A nanobody against a Veillonellaceae DUF370 domain-containing protein

How does a binder hold a surface that is part strand and part helix? This site on the DUF370 domain-containing protein from Veillonellaceae posed both problems at once: a strand offering backbone hydrogen bonds, beside helices presenting aliphatic, aromatic and charged side chains.

The target sequence: MYLHIGENEVIPLTSIISIVKCHPTKSVKTNSVKKFNKPFIAVGNISDNKIKSYVLTDEYLYGSPITLETLIKRYKNIFSRSQKFI

The starting nanobody: QVQLQESGGGLVQPGGSLRLSCAASGSTSGINEMGWYRQVPGKERELVATITTDGRTYFADSARGRFTISRGNAKNTVYLQMNNLKPEDTAVYYCWSLTYRGGFSFTWGQGTQVTVSS

Structure prediction before any mutation:
Amino acid sequence: MYLHIGENEVIPLTSIISIVKCHPTKSVKTNSVKKFNKPFIAVGNISDNKIKSYVLTDEYLYGSPITLETLIKRYKNIFSRSQKFI
Amino acid sequence: QVQLQESGGGLVQPGGSLRLSCAASGSTSGINEMGWYRQVPGKERELVATITTDGRTYFADSARGRFTISRGNAKNTVYLQMNNLKPEDTAVYYCWSLTYRGGFSFTWGQGTQVTVSS
Repeated sequence: MYLHIGENEVIPLTSIISIVKCHPTKSVKTNSVKKFNKPFIAVGNISDNKIKSYVLTDEYLYGSPITLETLIKRYKNIFSRSQKFI
Repeated sequence: QVQLQESGGGLVQPGGSLRLSCAASGSTSGINEMGWYRQVPGKERELVATITTDGRTYFADSARGRFTISRGNAKNTVYLQMNNLKPEDTAVYYCWSLTYRGGFSFTWGQGTQVTVSS
């Protein structure tokens, strides 16, 4: 199972450690996560000011143009778990 | 931080049953989902089953009809009941939890071995 994180970039769900929102005031702290030994990939070669989220995986740290909220929706759609109870 | 502890793995004959348990401890109030993945050596982890905090479930095709997943909300525990086990179900079974609050974060257990063999 894979998550689409922008452009042509899809990553295995099982490789994801965490996804965090990129806030102007919190992006520096997010980038200072103790796993800085991972190579960084800007999805679609976007500039830093277009990054909406950071996706931490076992091999790479990705800067994604996709918001955290949209990535959560994409995750949920993989499983079709939304159910109507009425 | 969330910690996960699996139990209930072991050796069983084909056609047999096992019940896996996973207990979550620590900062459990933020957990949105729990579930099970499994891994055969040299292969990717594969989904087995998931359950949300409101009780919605999902099963991989290989598990559907043979496995059930349930949770005790008050205990932050999930159970995987595995029936009619087959040799191809042999794997390490990992409990996992997912938190959406402020981010998207996975926590994995240490795994429990399930071996289905004559």

All structures here were modelled, and their effects on binding were predicted rather than measured. Numbering runs sequentially along each chain and follows no antibody scheme.

Initially, the binder's CDR3 residues Phe104 and Phe106 paired their backbones with target Ile19 and Ile17. Its CDR1 reached target Tyr75, while CDR2 and the framework met target Met1 and Phe79. Each variant was built on the baseline, meaning the best design so far, and compared with it.

1. For this binder, p.Thr52Ile, p.Leu98Phe and p.Ser105Glu together were predicted to hinder binding greatly. In CDR3, Leu98 had rested against target Tyr75 and Ser105 had grazed target Ile17 and Ser18, while Thr52 in CDR2 had no lasting partner. The variant could not be placed reliably, and no single swap could be blamed.

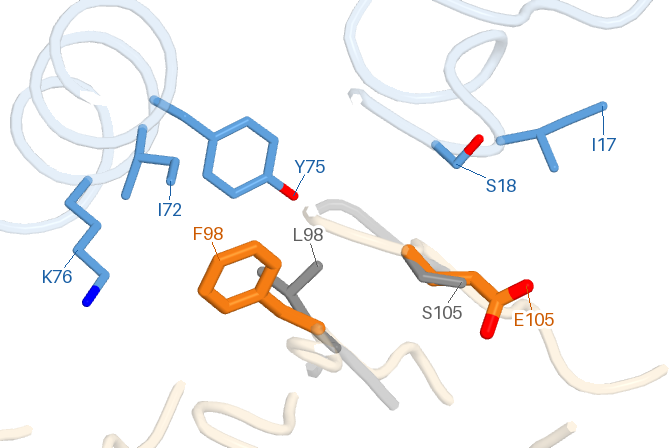
Swaps p.Ser105Glu and p.Leu98Phe near target Ile17, Ser18 and Tyr75, with old side chains gray, new ones orange and target residues blue. Dashes in these pictures mark polar contacts in a single prediction; the text counts only contacts that most of the models share.

2. Carrying p.Ser105Met, the binder was expected to attach far less firmly. Ser105 lay between the binder's strand-pairing residues, and methionine there left no dependable docking. Perhaps a long side chain fitted poorly beside target Ser18.

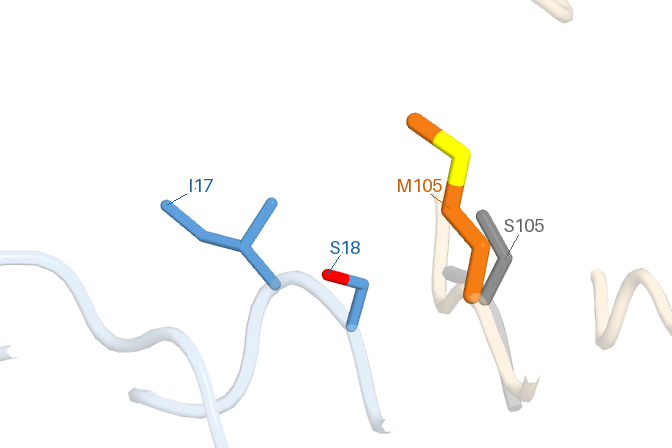
The p.Ser105Met swap beside target Ile17 and Ser18.

3. Combining p.Glu33Thr, p.Thr52Ser and p.Tyr100His sharply weakened predicted binding. Glu33 in CDR1 had hydrogen-bonded to target Tyr75, and Tyr100 in CDR3 had leaned on target Lys76. Shorter replacements may have fallen out of reach, but the new arrangement was too uncertain to tell.

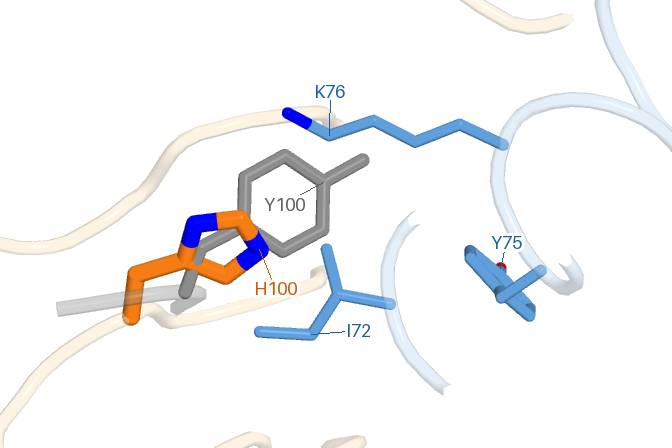
The p.Tyr100His swap near target Ile72, Tyr75 and Lys76.

4. The p.Phe106Leu variant was modelled as a much worse binder than the baseline. The ring had lain against target Ile16; with leucine, no convincing complex emerged. Simply keeping this position hydrophobic was apparently not enough.

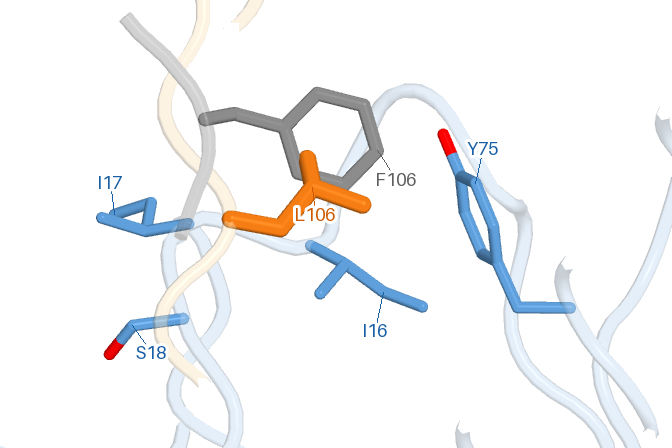
The p.Phe106Leu swap near target Ile16, Ile17 and Tyr75.

5. For this binder, p.Asn32Tyr, p.Leu98Ala and p.Gly103Asp were predicted to help binding. In CDR1, Tyr32 met target Tyr75 and Lys76, where asparagine had made no stable contact. In CDR3, Asp103 settled against target Val20, whereas glycine had only brushed its neighbours. Ala98 largely withdrew from target Tyr75 and binder Phe106 gained contact with that ring, while binder Glu33 and Tyr100 lost their packing on target Tyr75 and Lys76, respectively. The gains plausibly outweighed the losses, though credit could not be divided. All three swaps entered the baseline.

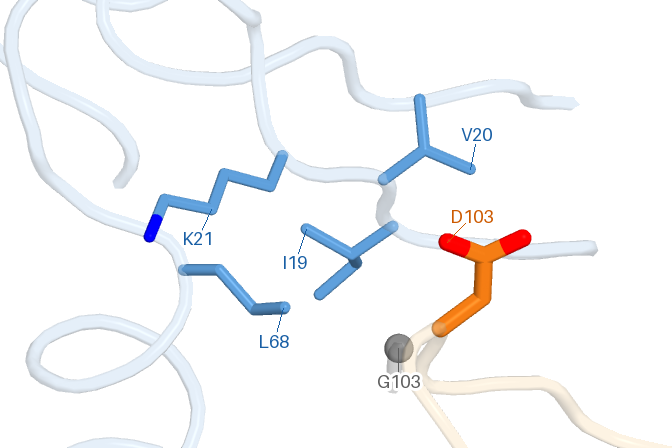
The p.Gly103Asp swap near target Ile19, Val20 and Lys21.

6. Carrying p.Glu33Gln, p.Arg56Lys and p.Ser105Asp, the binder was expected to hold much less firmly. Glu33 had hydrogen-bonded to target Tyr75, Ser105 had sat against target Ser18, and Arg56 in CDR2 had no regular partner. With no trustworthy structure, this variant alone could not identify the cause.

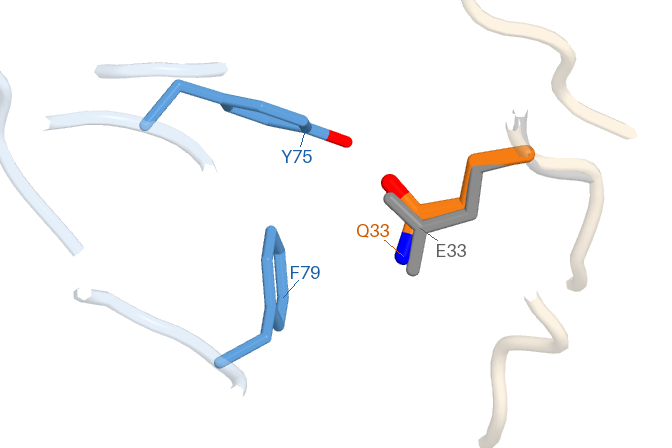
The p.Glu33Gln swap near target Tyr75 and Phe79, with the variant overlaid on the earlier pose.

7. Alone, p.Arg56Lys had essentially no effect on predicted binding. Neither positively charged side chain engaged the target consistently, which probably explained the tolerance. Binder Tyr58 lost contact with target Gln83 at no evident cost, and the baseline kept arginine.

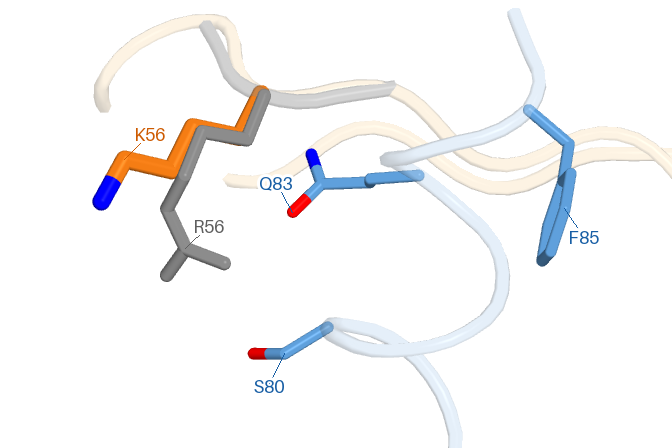
The p.Arg56Lys swap with target Ser80, Gln83 and Phe85.

8. The variant with p.Tyr58Leu, p.Gly102Met and p.Phe106Ile was computed to be a far worse binder than the baseline. Leu58 in CDR2 preserved contacts with target Phe79, Ser82 and Gln83, and Met102, like glycine, only skimmed target Leu68. Ile106 kept the backbone pairing and its contact with target Tyr75 but lost target Ile16, and binder Glu33 lost its hydrogen bond to Tyr75. Either loss might have contributed.

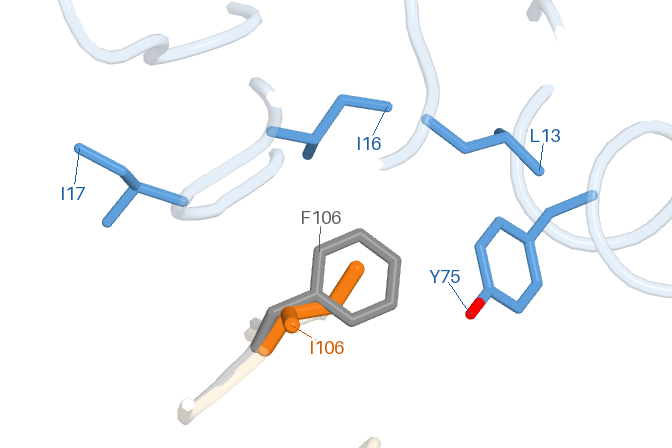
The p.Phe106Ile swap near target Ile16, Ile17 and Tyr75.

9. For this binder, p.Gly55Lys, p.Thr57Val and p.Tyr100Gly were predicted to hinder binding severely. In CDR2, Gly55 had no settled contact and Thr57 only grazed target Gln83, while Tyr100 in CDR3 had by now come to rest on target Ile72. Glycine there might have loosened the loop, but the docking was unresolved and the CDR2 swaps remained suspects too.

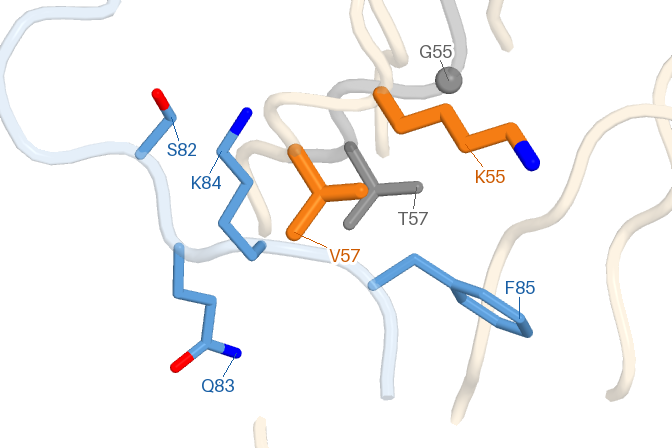
Swaps p.Thr57Val and p.Gly55Lys near target Ser82, Gln83, Lys84 and Phe85.

10. Carrying only p.Glu33Gln, the binder was expected to attach more firmly. Glutamine kept the hydrogen bond to target Tyr75 and added packing against it, although binder Leu47 lost target Phe79. A neutral amide may lie more comfortably against an aromatic ring than a carboxylate does. Gln33 joined the baseline. Together with variant 7, this pointed to Asp105 as the likely problem in variant 6.

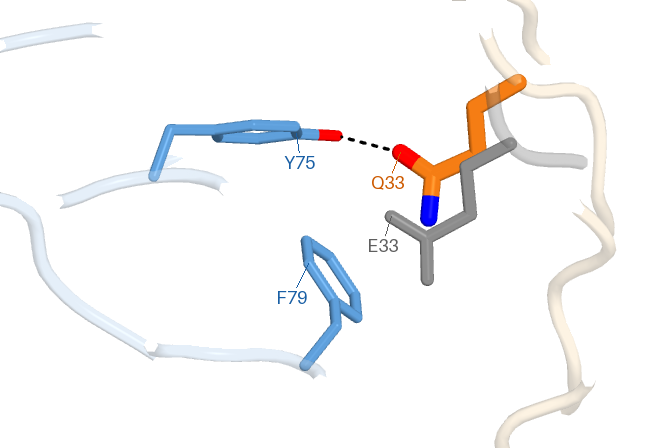
The p.Glu33Gln swap beside target Tyr75 and Phe79.

11. Together, p.Tyr32Arg, p.Phe104Tyr and p.Phe106Arg greatly weakened modelled binding. Tyr32 had touched target Lys76, Phe104 had nestled among target Ile19, Ile72 and Tyr75, and Phe106 had covered target Ile16 and Tyr75. Added charge and polarity may have suited this largely nonpolar surface poorly, though no reliable geometry showed how.

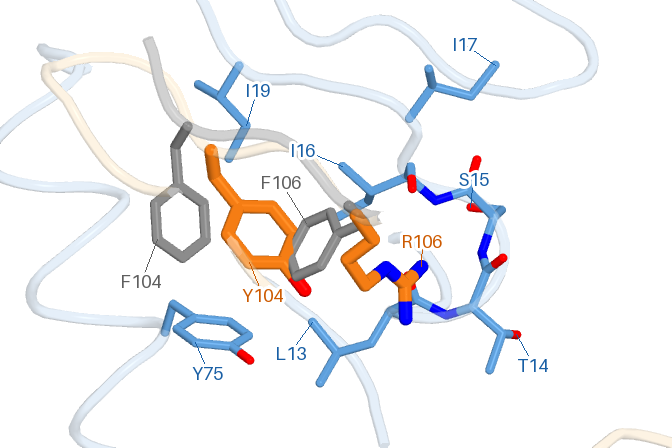
Swaps p.Phe104Tyr and p.Phe106Arg near target Ile16, Ile19 and Tyr75, overlaid on the earlier pose.

12. The single p.Phe104Tyr variant was a far worse predicted binder than the baseline. One added hydroxyl was enough to leave the complex ill-defined. The hydrophobic niche formed by target Ile19, Ile72 and Tyr75 presumably lacked either room or a hydrogen-bond partner for it.

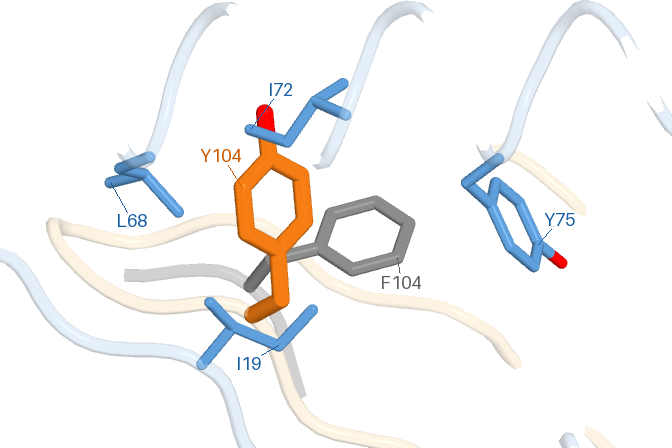
The p.Phe104Tyr swap among target Ile19, Leu68, Ile72 and Tyr75, overlaid on the earlier pose.

13. For this binder, p.Phe104Tyr, p.Ser105Ile and p.Phe106Val were computed to hinder binding badly. They replaced the stretch lying along target Ile16 to Ile19, and no credible placement remained. Isoleucine and valine generally favor strands, but they did not rescue Tyr104, which could account for the result by itself.

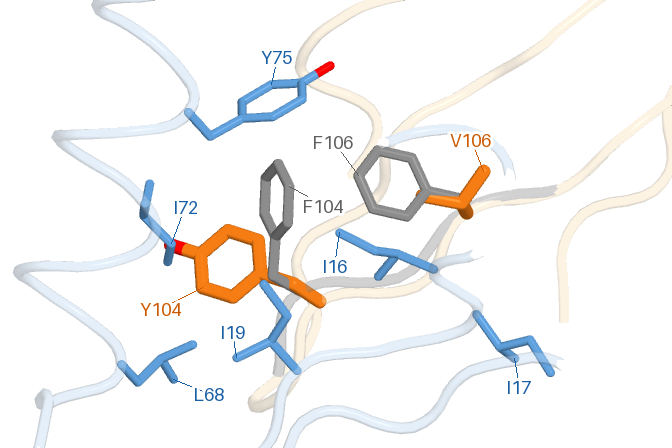
Swaps p.Phe104Tyr and p.Phe106Val near target Ile16, Ile19 and Ile72, overlaid on the earlier pose.

14. Carrying p.Gly102Asn, the binder was expected to attach with about equal firmness. At this CDR3 position, both residues merely brushed target Leu68, so the amide seemed to add nothing. The baseline retained glycine.

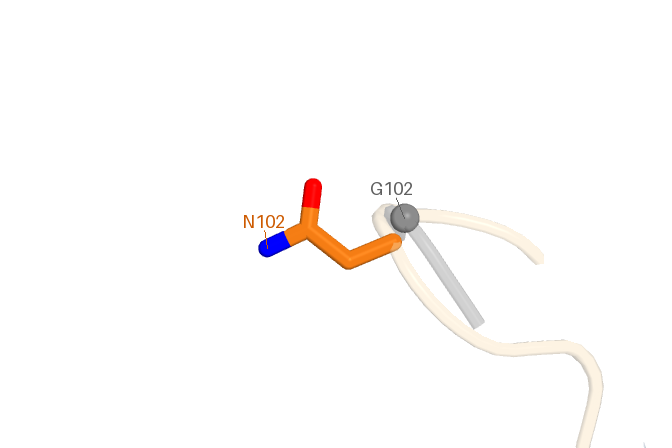
The p.Gly102Asn swap, with no target residue close enough to draw.

15. The swap p.Tyr32His weakened predicted binding. Histidine still met target Lys76, but binder Gln33 stopped packing against target Tyr75 as binder Ala98 began to. The larger tyrosine ring may have supported its CDR1 neighbour better, and it stayed.

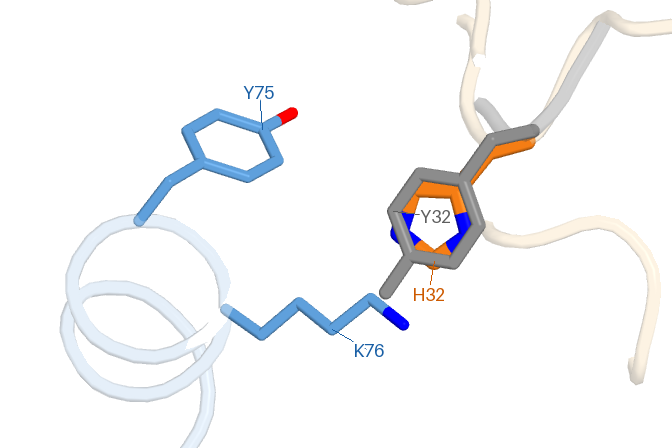
The p.Tyr32His swap beside target Tyr75 and Lys76.

16. The p.Tyr100Val variant was modelled as roughly as good a binder as the baseline. Valine scarcely reached target Ile72, on which tyrosine had rested, while binder Ala98 gained contact with target Tyr75. The ring's packing seemed dispensable or compensated, but the swap was not kept.

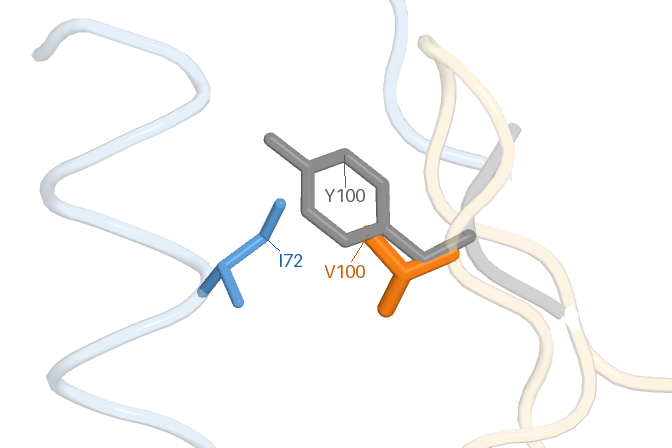
The p.Tyr100Val swap beside target Ile72.

17. For this binder, p.Phe106Thr was predicted to help binding. Threonine gave up the ring's packing on target Ile16 and Tyr75, kept the pairing with target Ile17, and added a hydrogen bond to the backbone of Ile16. Nearby, binder Phe104 reached target Ile16, binder Tyr100 met target Leu68, and binder Asp103 hydrogen-bonded to the backbone of target Lys21, although binder Ser105 lost its packing on target Ser18. A small hydroxyl-bearing residue probably satisfied the strand edge as leucine could not, letting CDR3 settle. The swap was kept.

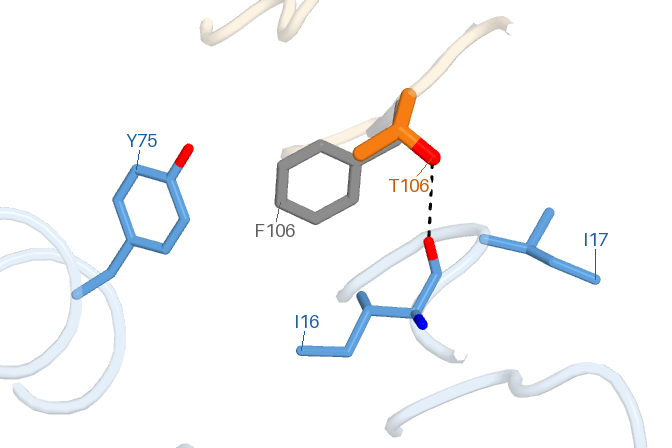
The p.Phe106Thr swap near target Ile16, Ile17 and Tyr75.

The best design thus carried p.Asn32Tyr, p.Glu33Gln, p.Leu98Ala, p.Gly103Asp and p.Phe106Thr. Its interface was confidently modelled, and it was predicted to bind far better than the starting nanobody.

Its sequence: QVQLQESGGGLVQPGGSLRLSCAASGSTSGIYQMGWYRQVPGKERELVATITTDGRTYFADSARGRFTISRGNAKNTVYLQMNNLKPEDTAVYYCWSATYRGDFSTTWGQGTQVTVSS

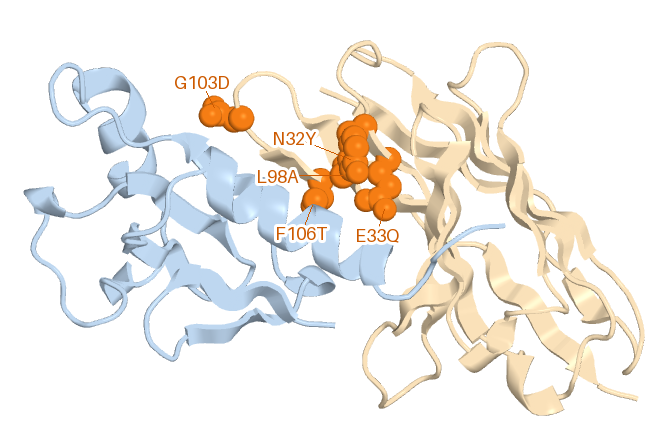
The whole final complex, with the target pale blue, the binder pale orange and the changed side chains as orange spheres.

So what did this target want? The predictions favored a CDR3 paired with the target's strand, with phenylalanine at binder position 104 filling the hydrophobic niche, a small serine at 105, and threonine at 106 bonding to backbone. They also favored binder Tyr32 and a neutral Gln33 around target Tyr75. Binder Asp103 and Ala98 belonged to that arrangement, although neither was tested alone. Binder Tyr37 and Trp108 on target Thr14, binder Leu47 and Tyr58 on target Met1, and binder Trp96 on target Tyr75 completed the interface, while positions 56, 100 and 102 each tolerated the single swap tried. The predictions argued against tyrosine at 104, bulk or negative charge at 105, histidine at 32, and a merely aliphatic replacement at 106.